The chemical problem here is to cover exposed hydrophobic side chains while also satisfying a strand's backbone hydrogen bonds and the charges on a neighboring helix. The site belongs to the putative phosphotransferase enzyme IIB component BB_0367 from Borreliaceae, and the binder is a nanobody. All structures and effects on binding are computed predictions, with nothing measured.

Target sequence: MADLEKINKIKVAEHIVECFGGIKNIKNIDKDLTRIKILVDSNSLVKRDDLTKNDNIIGTIKSNELTEVVINFEIIEDVYNKILYMMNEQKQ

Starting binder: QLQLVESGGGLVQAGGSMRLSCAASGSVSGYLMGWHRQAPGKQRELVAAIFRGGTKSDDSVKGRFTISRDNTKNTVYLQMNSLKVEDTAVYYCARIGGGKYGYLYWGQGTQVTVSS

Modelled complex:
Amino acid sequence: MADLEKINKIKVAEHIVECFGGIKNIKNIDKDLTRIKILVDSNSLVKRDDLTKNDNIIGTIKSNELTEVVINFEIIEDVYNKILYMMNEQKQ
Amino acid sequence: QLQLVESGGGLVQAGGSMRLSCAASGSVSGYLMGWHRQAPGKQRELVAAIFRGGTKSDDSVKGRFTISRDNTKNTVYLQMNSLKVEDTAVYYCARIGGGKYGYLYWGQGTQVTVSS
Repeated sequence: MADLEKINKIKVAEHIVECFGGIKNIKNIDKDLTRIKILVDSNSLVKRDDLTKNDNIIGTIKSNELTEVVINFEIIEDVYNKILYMMNEQKQ
Repeated sequence: QLQLVESGGGLVQAGGSMRLSCAASGSVSGYLMGWHRQAPGKQRELVAAIFRGGTKSDDSVKGRFTISRDNTKNTVYLQMNSLKVEDTAVYYCARIGGGKYGYLYWGQGTQVTVSS
């Protein structure tokens, strides 16, 4: 059960990254209690319509160059940390 | 247009309690609703959120603040207990999300001042 929950959170993180045009398109992320805030190189690569195809993603908000992913707050910390890990792996 | 009106703020002694209300002009039941606060010289920060039957509070207020809502009255509440001087801020109700293109709607805010 715990392994399946971990796999689901990884899949949510991968879904977000894919919808944002891949890890190389992501410049910076931040979060609060309910939102992951993502700064990208190219907004034209962001597939906002596809984000909510995952049940854990409640919606999106766009603010200037930031796209904010409103996410199930029970998993946001784990999803954020996974995306951050993927970003750090790419930069090595 | 959705309107959010906060009320219930005021002056309270440290250790005291206060309940804030947020009256919405439309339905809140399908949306992620939150209470934010902005202390002087600080950025506005989300302190509590409610979505469907679940709630979450920031660690700085966990155990002291409880968010709730009454969907029949389109009203969201923030019960604040064991108030500290650090809780002094303008408190804002917000509708944070719901659907592909959510709105971030704010009320006008209500001042909470905690005196020692």

Numbering runs sequentially along each chain, without an antibody scheme. In the starting model, the binder's CDR3 pairs with a target strand: G99 hydrogen-bonds to target I58, and K100 and G102 to target T60. Binder Y101 meets target R48 and D49, while CDR2 residues A49, F51 and K56 gather around target F73. Each step makes swaps in the parent, meaning the best binder so far.

With L32S and K56H, predicted affinity goes sharply down. In the parent, L32 rests on target T34, while K56 lies against target L33 and F73 and hydrogen-bonds to the F73 backbone. The variant has no reliable bound model. Both replacements are shorter, so lost reach is plausible, but neither can be singled out.

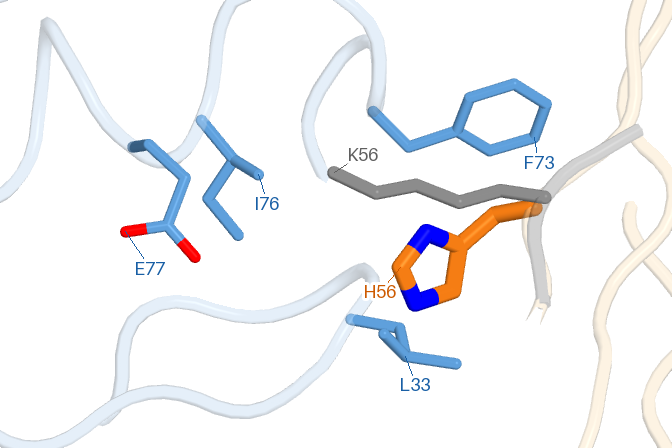
K56H laid onto the parent's pose, with the old side chain gray, the new one orange, and target L33, F73, I76 and E77 blue. Dashes in these pictures mark polar contacts in a single prediction; the discussion ignores those that don't recur across predictions.

Looking at L104M, the predicted binding verdict is favorable. This CDR3 leucine only grazes target R35 and I61, whereas methionine settles against I61, probably helped by its longer, more flexible chain. Binder L32 also picks up target F73, and K100 gains a backbone hydrogen bond to target R48. L104M is carried forward.

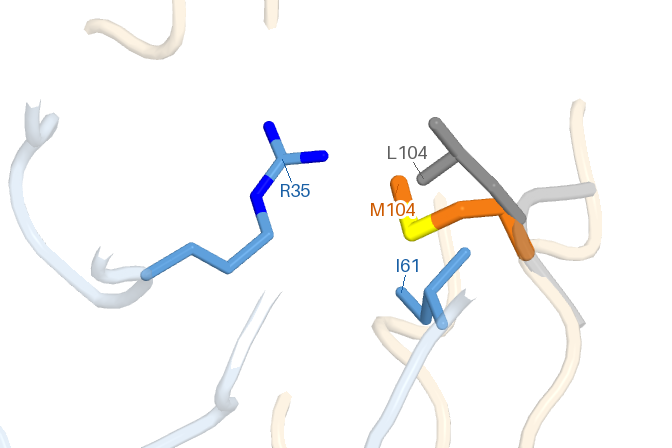
L104M with target R35 and I61.

In the computed comparison, T55V with Y101W is predicted to weaken binding greatly. Binder T55 only brushes target F73, but Y101 lies against target R48 and D49 and hydrogen-bonds to D49. Tryptophan is bulkier and lacks the hydroxyl, making it the likelier culprit, though there is no dependable complex to inspect.

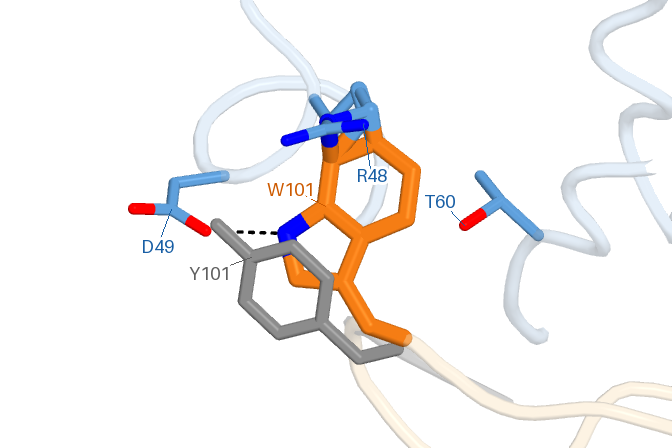
Y101W with target R48, D49 and T60.

K56R plus Y101S makes the nanobody a worse binder in the model. Arginine keeps target F73 but loses L33 and the backbone hydrogen bond. Serine gives up target R48 and D49 and merely skims T60. Binder L32 shifts from target F73 to I58, I96 leaves target R35, and G99 loses its hydrogen bond to target I58.

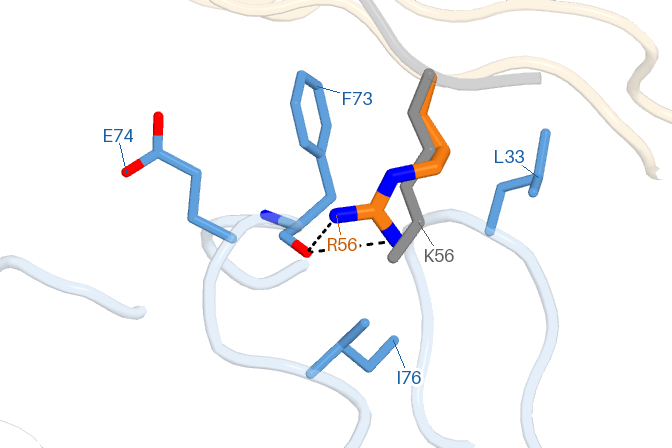
K56R with target L33, F73, E74 and I76.

For D58N with Y101L, predicted affinity is far down, and the binding geometry is uncertain. Binder D58 sits against target L33, and asparagine keeps its shape but removes the charge. Leucine cannot reproduce tyrosine's hydrogen bond to target D49, so it seems a poor match for that charged patch.

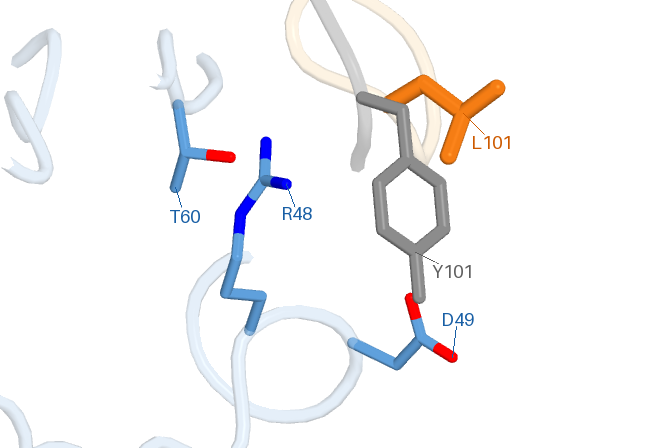
Y101L with target R48, D49 and T60.

On G97N with G102M, the computed verdict is unfavorable. Binder G97 lightly contacts target I58, G59, I61 and V70, and G102 pairs backbone to backbone with target T60. Adding side chains could crowd the strand or restrict the loop's shape, although the variant cannot be placed well enough to tell.

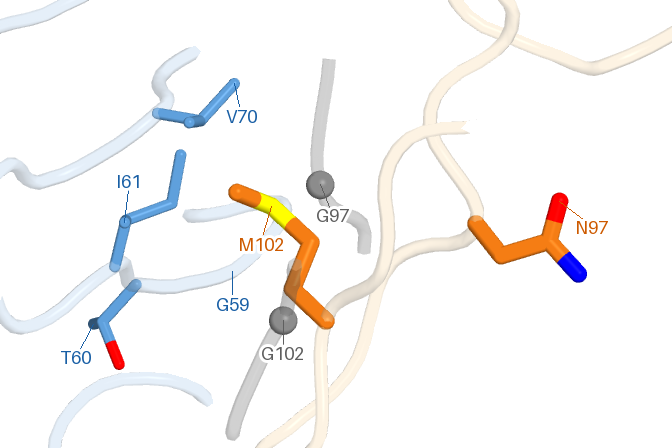
G102M and G97N with target G59, T60, I61 and V70.

K56D together with G102L is predicted to weaken binding severely, leaving no trustworthy bound structure. Aspartate has neither lysine's long aliphatic stem for target L33 and F73 nor a side-chain donor for the F73 backbone. Leucine meanwhile adds bulk where glycine pairs with target T60. Either could account for the loss.

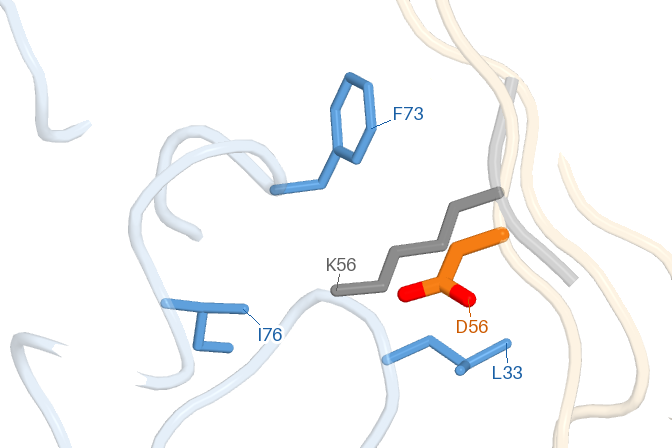
K56D with target L33, F73 and I76.

G54Y and T55V are expected to make the nanobody bind much worse. Both parent residues make only glancing contact with target F73, and the variant's placement is unresolved, so the contacts don't explain this. The CDR2 turn may need glycine's freedom.

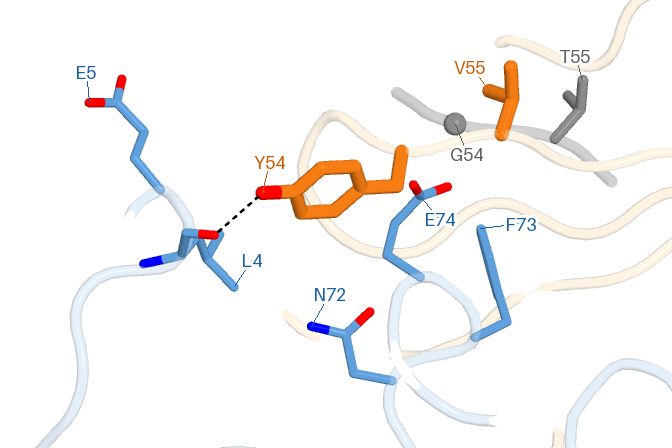
G54Y and T55V with target L4, E5, N72, F73 and E74.

With G97W and G98V, predicted affinity is about flat. Valine turns a light touch on target I58 into real packing, while tryptophan finds no consistent partner. Binder I96 trades target R35 and V70 for I61, and K100 loses its backbone hydrogen bond to target R48. Gains and losses may cancel in this step, and the parent stays.

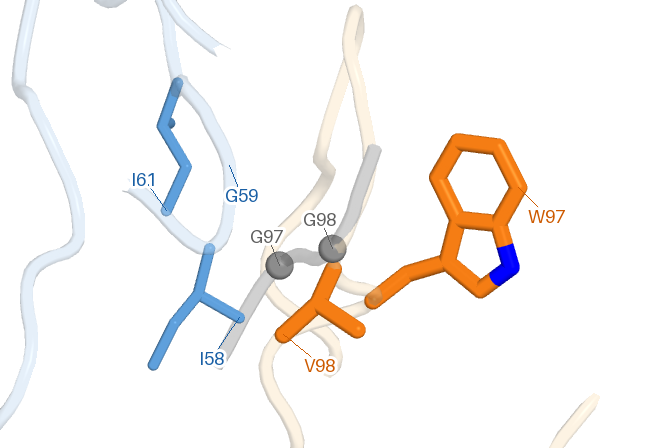
G98V and G97W with target I58, G59 and I61.

Looking at K56R with S57Y, the modelled verdict is strongly unfavorable. No convincing complex emerges. Arginine may again fit target L33 and F73 less well than lysine, while tyrosine puts a large ring where serine hardly reaches target L33. Their effects can't be separated.

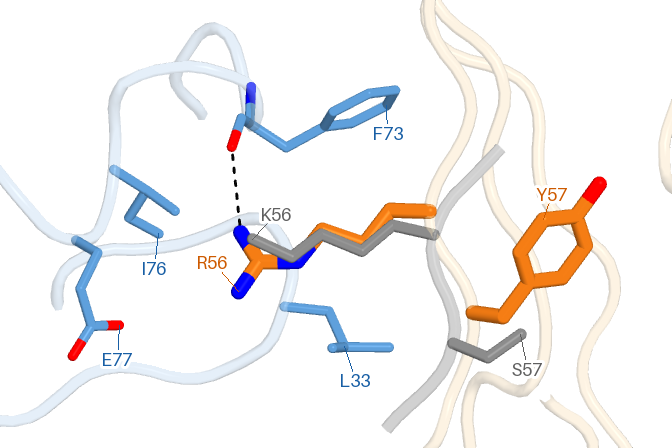
K56R and S57Y with target L33, F73, I76 and E77.

The pair A49G and D58F is predicted to weaken binding by a wide margin. Glycine removes the methyl group that meets target F73, and phenylalanine replaces a small acid against target L33. Without a credible bound model, a cavity at one position and crowding at the other remain guesses.

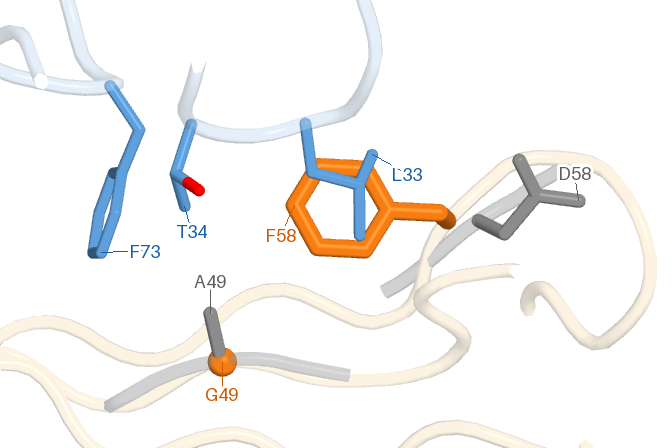
D58F and A49G laid onto the parent's pose, with target L33, T34 and F73.

Y101E alone makes for a worse predicted binder. Glutamate might seem a partner for target R48, but it loses both R48 and D49 and only grazes T60, perhaps repelled by D49. Binder G99 also loses its backbone bonds to target I58 and T60, and I96 leaves target R35. This suggests that tyrosine helps hold the whole loop in place.

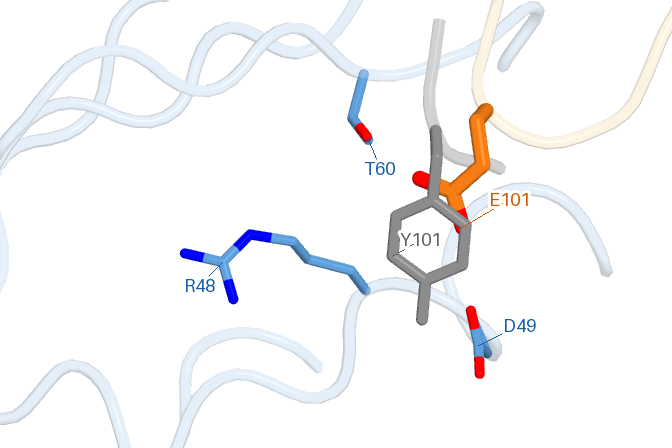
Y101E with target R48, D49 and T60.

For F51Y, predicted affinity goes up. Both rings lie against target I58 and F73, so the contacts offer no clear reason. The hydroxyl may suit a partly exposed position while preserving the aromatic packing. F51Y joins L104M in the parent.

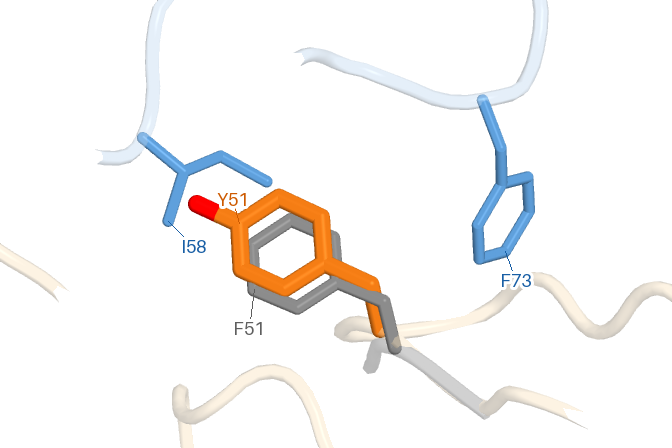
F51Y with target I58 and F73.

On K56Y with G97N, the computed verdict is heavily unfavorable, with no well-defined bound arrangement. A rigid ring replaces the flexible lysine along target L33 and F73, and asparagine adds polar bulk near target G59, I61 and V70. Both could plausibly disturb the fit.

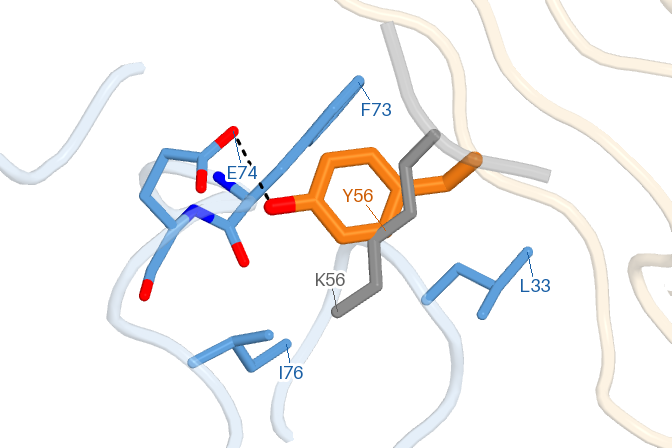
K56Y with target L33, F73, E74 and I76.

T55K with G98M is predicted to strengthen binding greatly. Where glycine only skims target I58 and G59, methionine packs against I58. Lysine, like threonine, just brushes target F73, and binder K56 loses its hydrogen bond to the F73 backbone. Hydrophobic burial of target I58 is an appealing explanation, but neither swap is tested alone, and valine's packing there alongside G97W gives no net gain. Both swaps are carried forward.

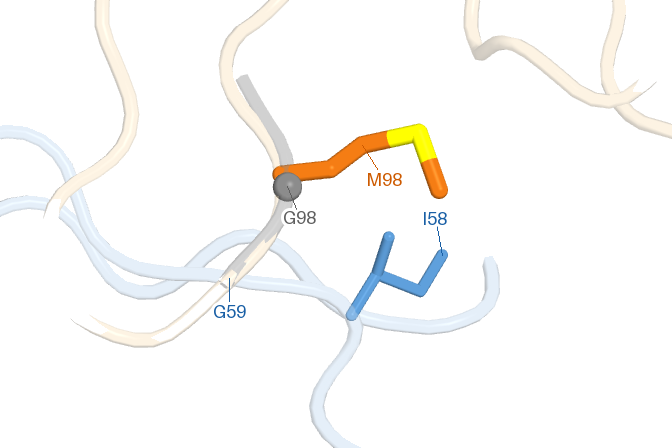
G98M with target I58 and G59.

Y51D is expected to make the nanobody bind far worse. Tyrosine covers target I58 and F73, and with aspartate the model no longer settles on a complex. The likely reason is that a short, charged side chain loses that coverage and is costly to bury against hydrophobic partners.

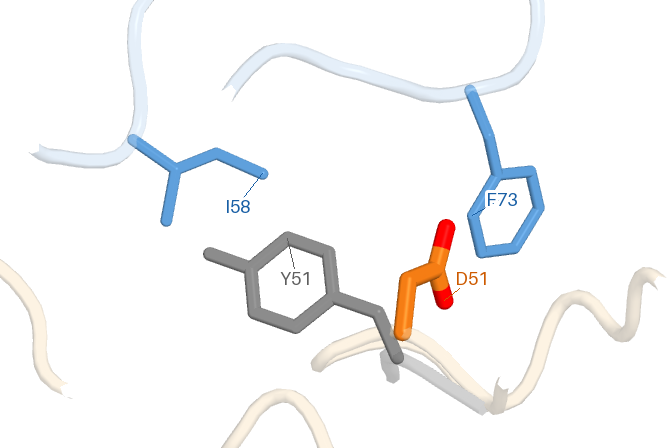
Y51D laid onto the parent's pose, with target I58 and F73.

With G97S, predicted affinity is down. Glycine only lightly touches target G59, I61 and V70, whereas serine hydrogen-bonds to the target T60 backbone and rests on I61. The added contacts don't explain the drop, though loop strain or the cost of desolvating the hydroxyl might outweigh them.

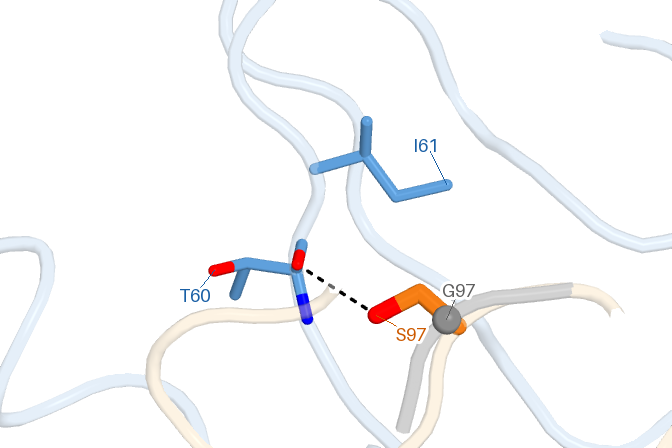
G97S with target T60 and I61.

The best design overall carries F51Y, T55K, G98M and L104M. It is predicted to bind far better than the start, and its interface is modelled with confidence.

Final binder: QLQLVESGGGLVQAGGSMRLSCAASGSVSGYLMGWHRQAPGKQRELVAAIYRGGKKSDDSVKGRFTISRDNTKNTVYLQMNSLKVEDTAVYYCARIGMGKYGYMYWGQGTQVTVSS

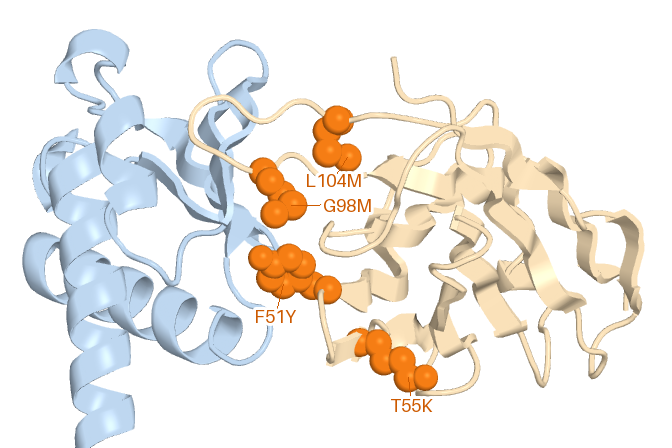
The whole final complex, with the target pale blue, the binder pale orange, and side chains that differ from the start as orange spheres.

For this target, the predictions favor a CDR3 that pairs its backbone with target I58 and T60 through G99, K100 and G102, flanked by flexible hydrophobic side chains. Methionine suits binder position 104 against target I61, and methionine at 98 against target I58 is favored in combination with K55. Binder position 101 prefers tyrosine, whose ring and hydroxyl serve target R48 and D49. In CDR2, the preference is for an aromatic at 51 over target I58 and F73, with tyrosine ahead of phenylalanine.

Binder A49, K56 and D58 are worth keeping around target F73 and L33, as is L32 on target T34, although that evidence comes only from paired swaps. Binder H36, L46 and I96 also contact the target but are untested. The predictions argue against acids at binder positions 51 and 101, against replacing G97 merely to add contacts, and, less certainly, against bulk at G54 or G102.